Nanobody design against a Campylobacterales STAS domain

The target is a STAS domain-containing protein from Campylobacterales, possibly one domain of a longer chain. Its site is a largely helical surface bordered by loops.

Target sequence: MNLTIKKSNTQIQIIFIDDDRIDATNLKEIQSLLSPYVLEIQESELEELELDFASINFIDSSGLAMIINIYKKLLSKNQNLTIINSGTFIQEIFNVTKLDTFINLR

Starting nanobody sequence: EVQLVESGGGLVQAGGSLRLSCAASGSTSSIFLMGWYRQAPGKQRVVVASIMTDGFTLYSNSVKGRFTISRDNAKNTVYLQMNSLKPEDTAVYYCWLLNRGFRQYWGQGTQVTVSS

Co-folded model of the target and the binder:
């Protein structure tokens, strides 16, 4: 798993590349890659962390727990979490869990 | 299979409080989320609050600061403490459970009625 990072006046955008899954097998690696940017946005005046799921085809319950923990951290700073370019499976999981009522999906 | 049994609904005056309970039994080793939904007359069923096994909580905006979800892991039971109740909180409240395979389970519902 690798990341491409884009920053603007309002957001940090994180693009997942080189892997199509977020699950128990790669979760620790992904958490280590994301941690600096989650900390950076929490210490900033930025409004939003945006996760680009264009390459992500699968997520399990441990991957969702990581996403929820990121949401929790941002919520404490009145910041938003948005997921973009998610496929139908990912959208269905967010609908079933009702995380789409708390986390923006585009 | 999982069975959910709700209790604690009833009639209360506006500004009052109620506590709902939901006990899960059966194949409870695979719980990912538990929570509460509500369905007001003529409306869709909507999420109120949910809680992860580690205790992290999520609330709808309409109940933040007034409702508190909690859990007793030893009893596989979740609670919804509802304070500062309003007539618009009148609904059937459903216990909800999502397992780690993303299968949903629902309780039978308990009526909460808030009189003005």
């Amino acid at each position: 798993m690798n990341l491409t990072i884009k920053k603007s006046n309002t957001q940090i955008q994180i693009i997942f590349i080189d892997d199509d899954r977020i699950d128990a097998t790669n979760l620790k690696e992904i958490q280590s890659l994301l941690s600096p940017y989650v900390l950076e946005i929490q210490e900033s005046e930025l409004e939003e962390l945006e996760l680009d799921f264009a390459s992500i085809n699968f997520i399990d319950s441990s991957g969702l727990a990581m996403i929820i923990n990121i949401y929790k951290k941002l919520l404490s700073k009145n910041q938003n979490l948005t997921i973009i370019n998610s496929g139908t499976f990912i959208q269905e999981i967010f609908n079933v869990t009702k995380l789409d009522t708390f986390i923006n999906l585009r | 299979e999982v069975q959910l049994v709700e209790s604690g609904g009833g009639l209360v005056q506006a500004g009052g409080s109620l506590r709902l309970s939901c006990a899960a039994s059966g194949s409870t080793s695979s719980i990912f989320l538990m929570g509460w939904y509500r369905q007001a007359p003529g409306k869709q069923r909507v999420v109120v609050a949910s809680i992860m096994t580690d205790g992290f909580t999520l609330y709808s905006n309409s109940v933040k600061g007034r409702f508190t979800i909690s859990r007793d892991n030893a009893k596989n039971t979740v609670y919804l403490q509802m304070n500062s109740l309003k007539p618009e909180d009148t609904a059937v409240y459903y216990c909800w459970l999502l397992n780690r395979g993303f299968r949903q389970y629902w309780g039978q519902g308990t009526q909460v009625t808030v009189s003005s």

The site includes target S61, L64, A65, I68, Y71, K72, I93, V96, T97, L99 and F102 in helices, and D60 and K98 in loops. Numbering runs sequentially along each chain, without an antibody scheme. All structures and outcomes here are computed, and none has been checked by experiment. Each candidate makes replacements in the binder, starting from the best design so far, and is compared with that design.

1. Q: L33V shortens a CDR1 leucine that rests on target T97. Is it predicted to be deleterious to binding?
A: Yes, deleterious. V33 keeps no lasting contact, probably because valine cannot reach as far. L33 stays.

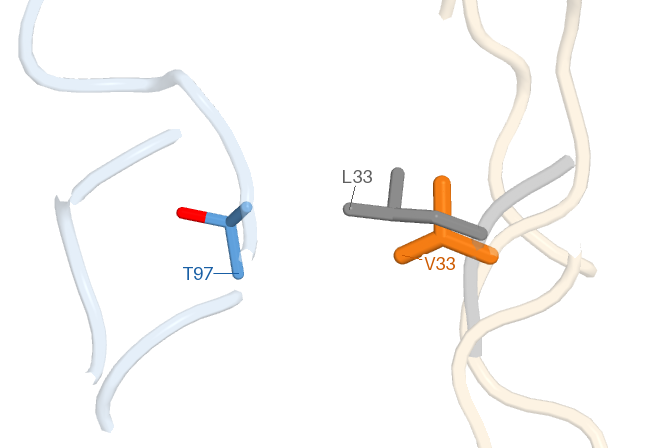
L33V beside target T97, with the old side chain gray, the new one orange and the target's residues blue. Each close-up shows one of several predicted models, with close polar atoms joined by dashes; the text follows the consensus of the predictions, so the two can differ.

2. Q: F56Y adds a hydroxyl to a CDR2 ring lying against target I68 and K72. What is the predicted verdict?
A: Detrimental, so F56 stays. The complex cannot be modelled reliably, leaving the cause unclear.

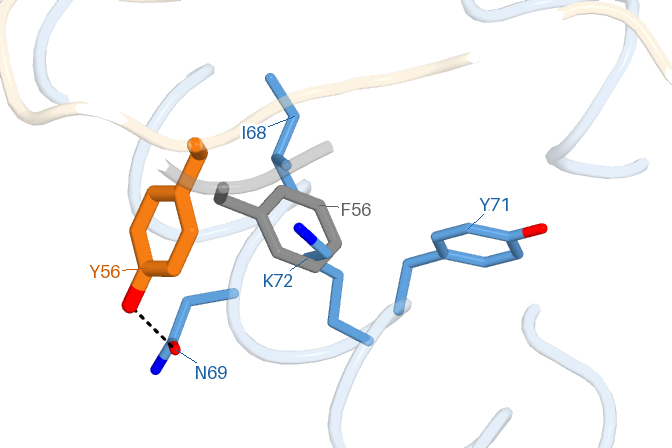
F56Y with target I68, N69, Y71 and K72.

3. Q: W96N, R100N and Q104M alter CDR3, where the old residues respectively graze target V96 and T97, meet target S61, and meet target V96. Is predicted binding stronger or weaker?
A: Neither; about equal, and the candidate is set aside. N96 loses touch, N100 and M104 keep their predecessors' partners, and binder F32 gains target I68. Small gains and losses may cancel.

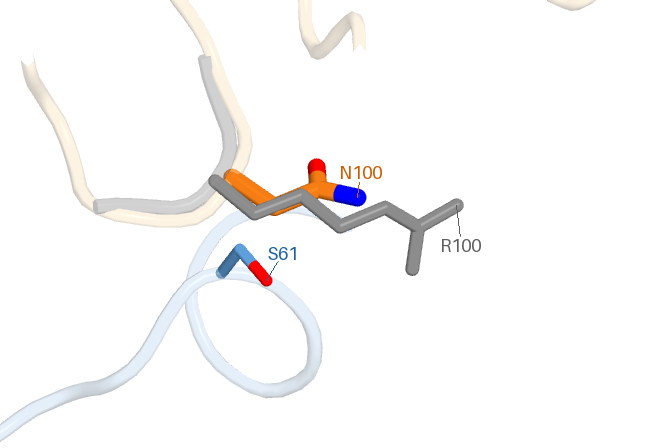
R100N beside target S61.

4. Q: L98Y puts a ring in place of a CDR3 leucine nestled against target V96 and T97. Does modelled binding get worse or better?
A: Much worse, and L98 stays. No dependable arrangement of the complex emerges; tyrosine may be too bulky here.

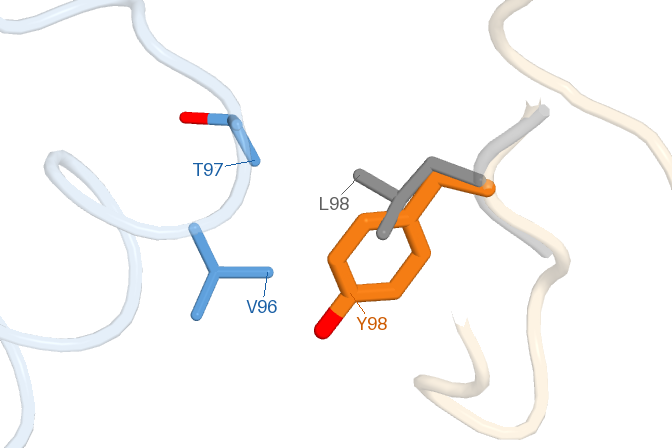
L98Y near target V96 and T97, with the variant laid onto the earlier design's pose.

5. Q: F32Y adds a hydroxyl to the CDR1 ring that sits on target S61 and L64. How does it fare in the prediction?
A: It fares far worse and is dropped. The binder's placement becomes uncertain. Possibly the hydroxyl fits poorly in this mostly nonpolar spot.

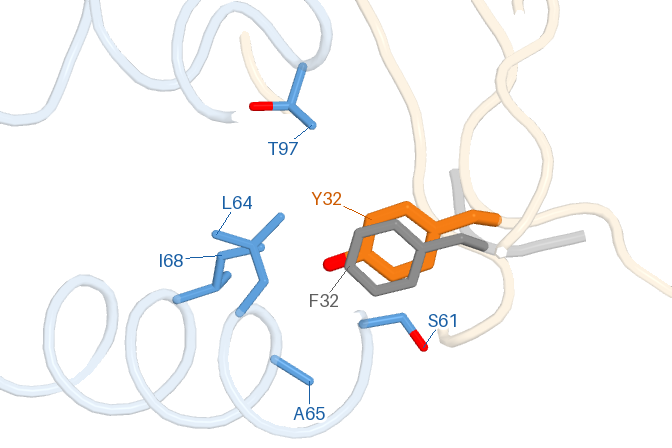
F32Y with target S61, L64, A65, I68 and T97.

6. Q: T53P replaces a CDR2 threonine that has no regular contact with the target. Is it expected to harm binding?
A: No; it is predicted to be advantageous and is kept. P53 makes no regular contact either, so contacts do not explain the gain. Proline restricts the backbone and may steady the loop.

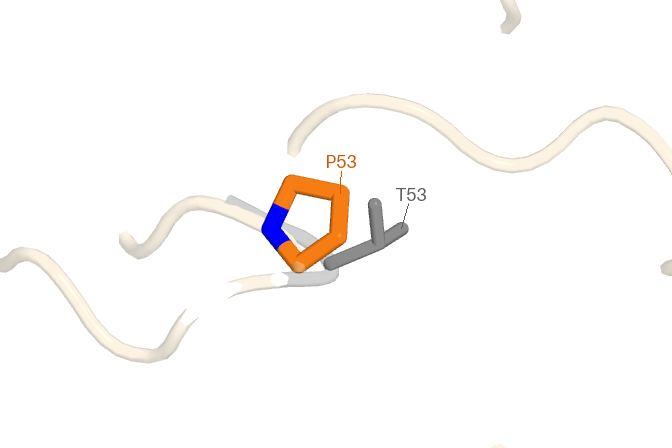
T53P, with no target residue close enough to be drawn.

7. Q: L98V and R100K change CDR3 residues now touching target T97 and S61, respectively. What is the computed verdict?
A: Beneficial, and both carry forward. V98 meets target V96, while K100 keeps target S61. Binder F102 gains target T97, and binder M52 loses target A65. Smaller side chains may let CDR3 settle better, though neither replacement can be credited alone.

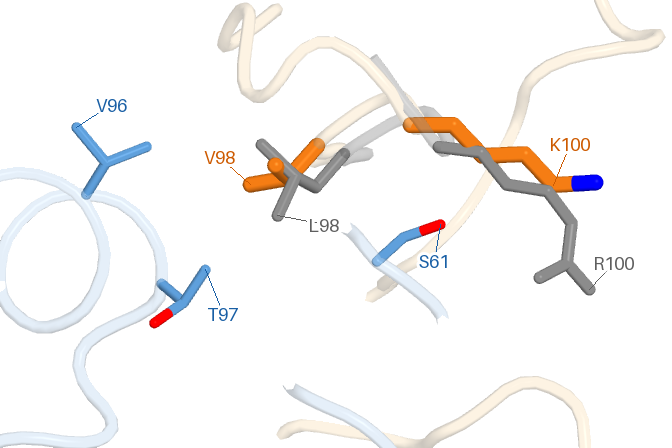
L98V and R100K with target S61, V96 and T97.

8. Q: F32L and F56L remove the rings on target S61 and L64 and on target I68 and K72, while L58F enlarges a CDR2 residue against target Y71 and F102. Is predicted binding stronger or weaker?
A: Weaker, so none is kept. F58 adds target I68 and L99, but L32 only brushes the surface and L56 retains just target K72. The lost packing may outweigh the gain.

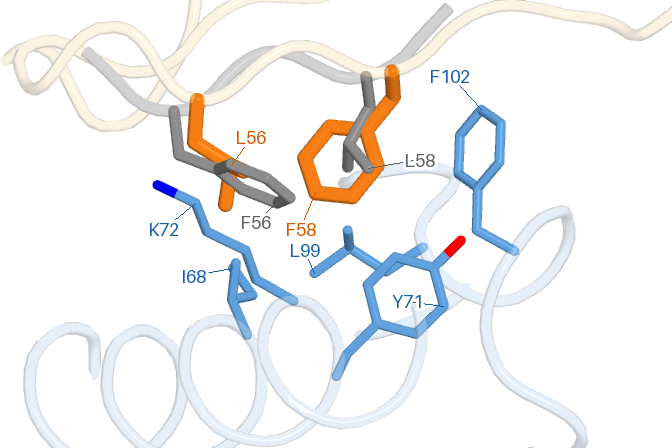
L58F and F56L with target I68, Y71, K72, L99 and F102.

9. Q: K100L removes the charge from the CDR3 residue beside target S61. Does modelled binding get worse or better?
A: Worse, most likely, and K100 stays. L100 hardly reaches the serine. A polar side chain probably suits this polar neighbor better.

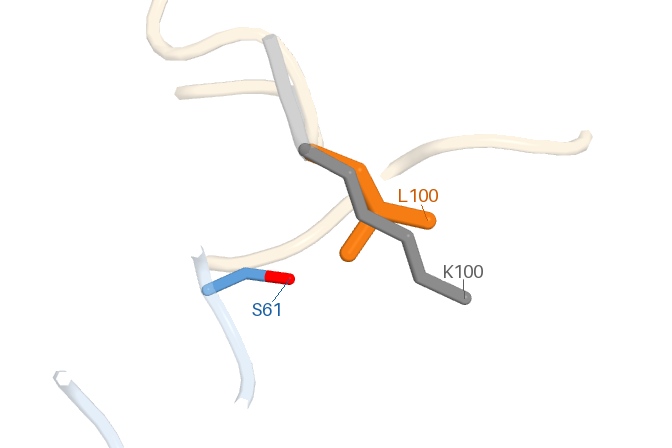
K100L beside target S61.

10. Q: F56E puts an acid in place of the ring on target I68 and K72. How is it predicted to fare?
A: It fares better and becomes the best design so far. E56 forms a salt bridge with target K72, binder T57 gains a backbone hydrogen bond to that lysine, and binder M52 regains target A65. Charge pairing plausibly more than repays the lost ring.

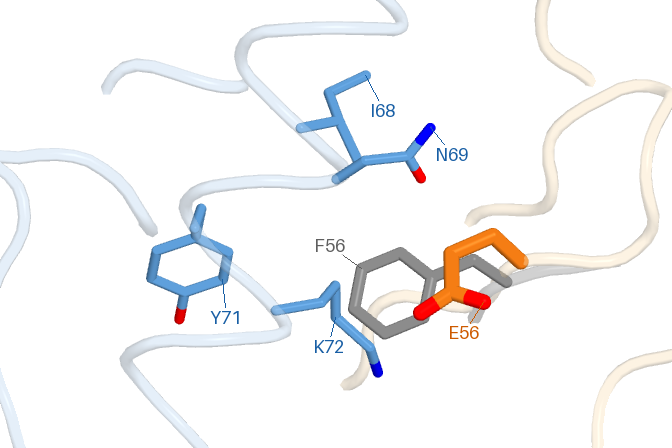
F56E with target I68, N69, Y71 and K72.

11. Q: M52A, E56F and T57G rework CDR2, where M52 lies on target A65 and I68, and E56 and T57 both bond to target K72. Is the set predicted to be deleterious?
A: No; it is advantageous in the model, and all three are kept. Both bonds go and A52 only skims target I68, but F56 covers target I68, Y71 and K72. Binder L33 gains target L99, while binder V98 loosens from target V96. Smaller neighbors may help the ring seat, though their separate effects are unknown.

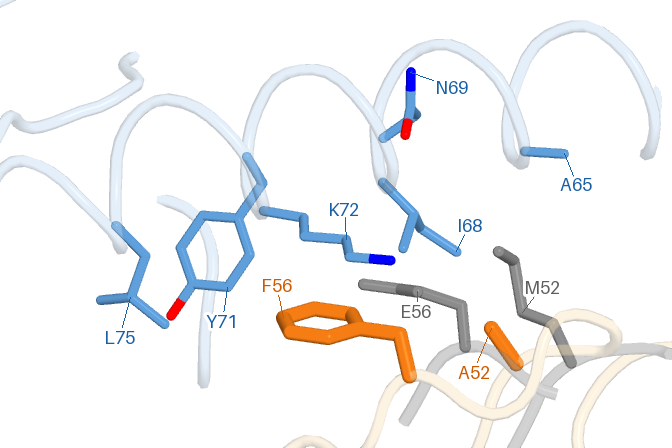
E56F and M52A with target A65, I68, Y71 and K72.

12. Q: F56G strips away the side chain spanning target I68, Y71 and K72. What is the predicted verdict?
A: Detrimental, so F56 remains. G56 scarcely touches target K72, although binder L58 now reaches it. Glycine offers neither packing nor a charge, which likely explains the loss.

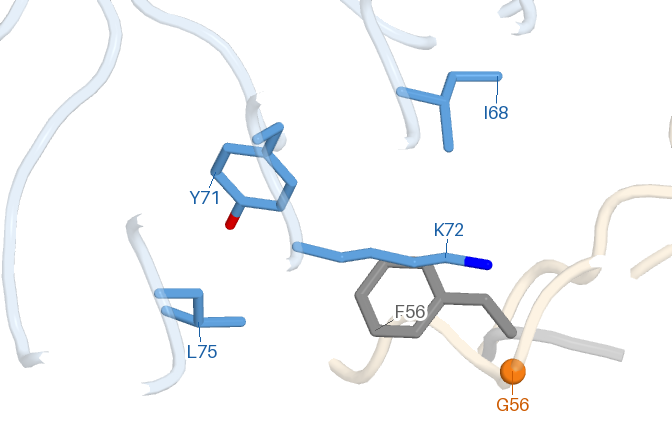
F56G with target I68, Y71, K72 and L75.

13. Q: F56D replaces that same ring, Y59F changes a CDR2 residue grazing target F102, and V98L lengthens one grazing target V96 and T97. Is computed binding stronger or weaker?
A: Much weaker; none is kept. D56 hydrogen-bonds to target N69 and touches target K72 without a salt bridge, perhaps being too short to imitate glutamate. F59 changes little, L98 meets target T97, and binder G57 makes a backbone hydrogen bond to target K72. Binder L33 and W96 lose target L99 and T97, so lost packing may contribute.

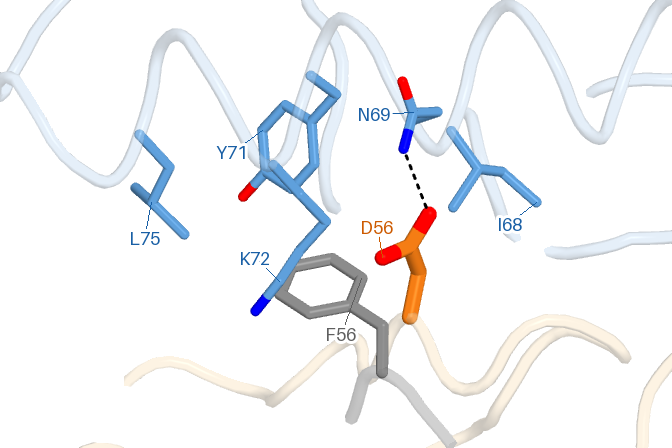
F56D with target I68, N69, Y71 and K72.

14. Q: F32R, F56H and Y59R replace aromatics that respectively cover target S61, L64 and A65, cover target I68, Y71 and K72, and graze target F102. Does predicted binding get worse or better?
A: Far worse, and the set is discarded. No trustworthy pose is found. Polar and charged groups probably suit these largely hydrophobic patches poorly, but the blame cannot be divided.

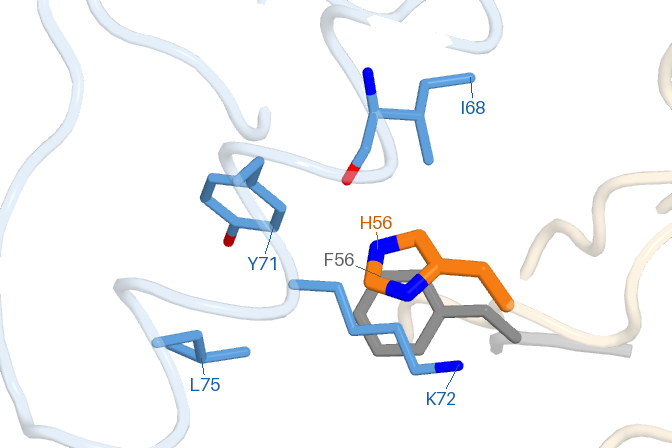
F56H near target I68, Y71 and K72, with the variant laid onto the earlier design's pose.

15. Q: V98I adds one carbon to the CDR3 valine lightly touching target V96 and T97. How does it fare in the model?
A: It fares about equally, so V98 stays. I98 sits more firmly on both residues without a predicted benefit, suggesting that modest aliphatic bulk is enough.

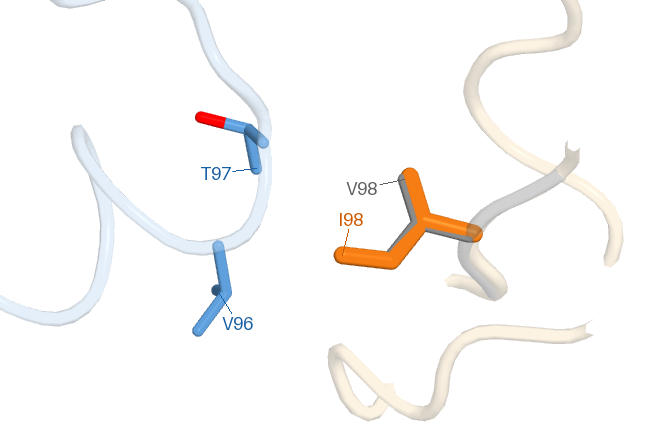
V98I with target V96 and T97.

16. Q: F32Y alters the CDR1 ring, which now lies on target S61, L64 and A65. Is it predicted to be deleterious in this setting?
A: Yes, severely, and F32 stays. Y32 keeps target S61 and L64 and hydrogen-bonds to the backbone of target A65. That bond may not repay the cost of taking the hydroxyl out of water.

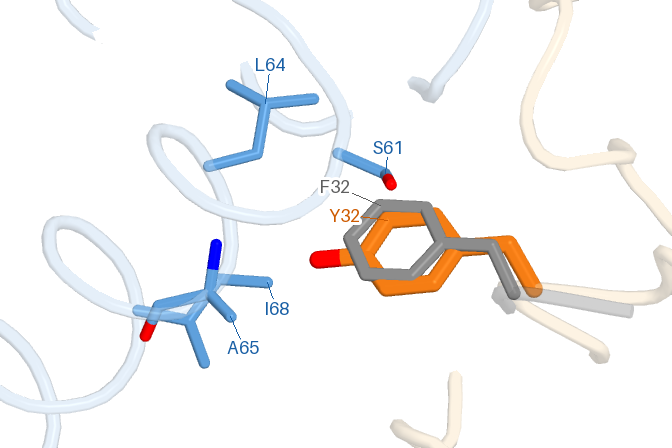
F32Y with target S61, L64, A65 and I68.

17. Q: L33Y and W96Y place tyrosines at positions touching target L99 and T97, respectively. What is the computed verdict?
A: Strongly detrimental; neither is kept. Y33 reaches target I68 and L99, Y96 hydrogen-bonds to the backbone of target V96, and binder V98 gains that valine. However, binder F32 loses target A65 and binder F56 loses target I68, suggesting that these rings are displaced.

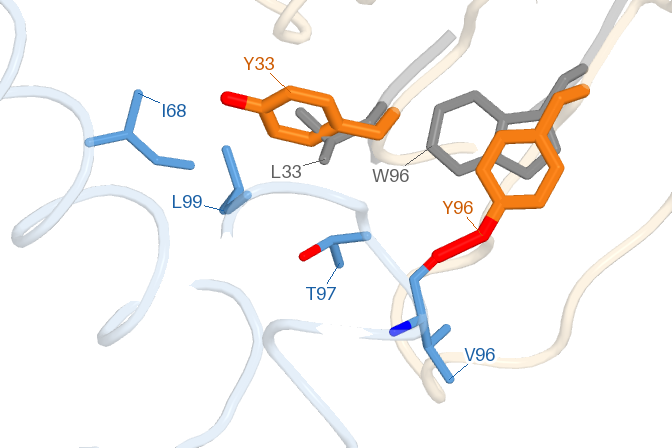
L33Y and W96Y with target I68, V96, T97 and L99.

18. Q: L33M, A52W and F56H replace residues that respectively touch target L99, skim target I68, and cover target I68, Y71 and K72. Is predicted binding stronger or weaker?
A: Far weaker, so all are dropped. M33 shifts to target T97, W52 presses on target I68, and H56 keeps only target K72. Binder V98 gains target V96, but binder F32 loses target A65. Crowding and reduced ring coverage could both contribute.

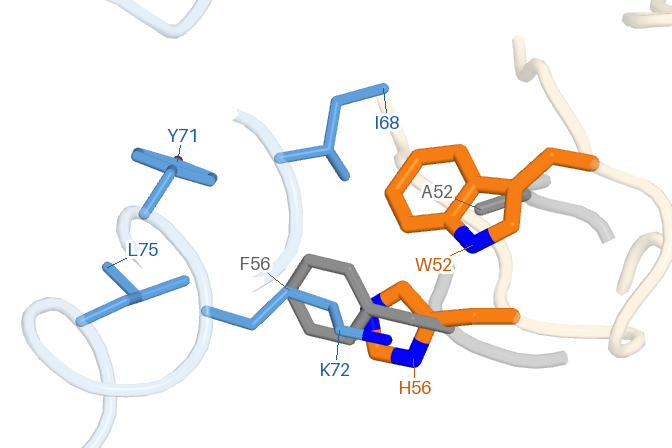
F56H and A52W with target I68, Y71, K72 and L75.

19. Q: S50M and A52S change CDR2 residues grazing target F102 and I68, while F102V shrinks the binder's CDR3 ring on target D60, S61, L64, I93 and T97. Does modelled binding get worse or better?
A: Most likely neither, and the best design so far stands. M50 engages target K98, L99 and F102, and S52 still only skims target I68. V102 holds just target I93 and V96, and binder L33 loses target L99. The methionine's gains may offset these losses.

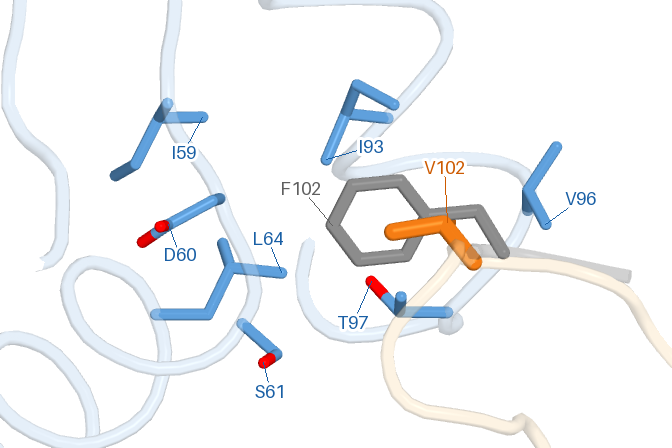
F102V with target D60, S61, L64, I93, V96 and T97.

The best design overall is candidate 11, carrying M52A, T53P, T57G, L98V and R100K, with F56 restored. It is predicted to bind far better than the start, and its interface is modelled with confidence.

Final sequence: EVQLVESGGGLVQAGGSLRLSCAASGSTSSIFLMGWYRQAPGKQRVVVASIAPDGFGLYSNSVKGRFTISRDNAKNTVYLQMNSLKPEDTAVYYCWLVNKGFRQYWGQGTQVTVSS

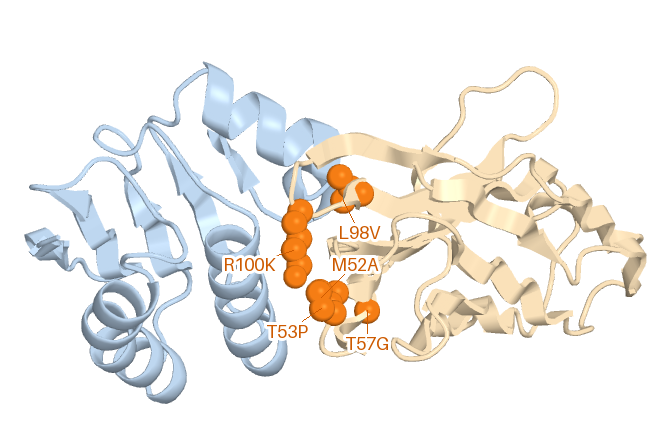
The whole final complex, with the target pale blue, the binder pale orange and side chains that differ from the start as orange spheres.

The predictions favor a mostly hydrophobic binding face. Binder F32 covers target S61, L64 and A65, binder F56 covers target I68, Y71 and K72, and binder L58 meets target Y71 and F102. Binder F102 spans target D60, S61, L64, I93 and T97, though valine is tolerated there alongside S50M and A52S. Binder L33, Y37, V47, W96 and Q104 add contacts with target L99, K98, F102, T97 and V96, respectively.

The predictions also favor valine or isoleucine at binder position 98, lysine over leucine at 100, and proline at 53, with small residues at 52 and 57 accompanying F56. Target K72 welcomes an acidic partner: binder E56 supplies one in an intermediate design, and binder D54 forms the salt bridge in the final one.

The replacements to avoid, by these predictions, are tyrosine at binder position 32, 56 or 98, valine at 33 and glycine at 56. Extra contacts or hydrogen bonds do not ensure better predicted binding, particularly when existing packing is lost.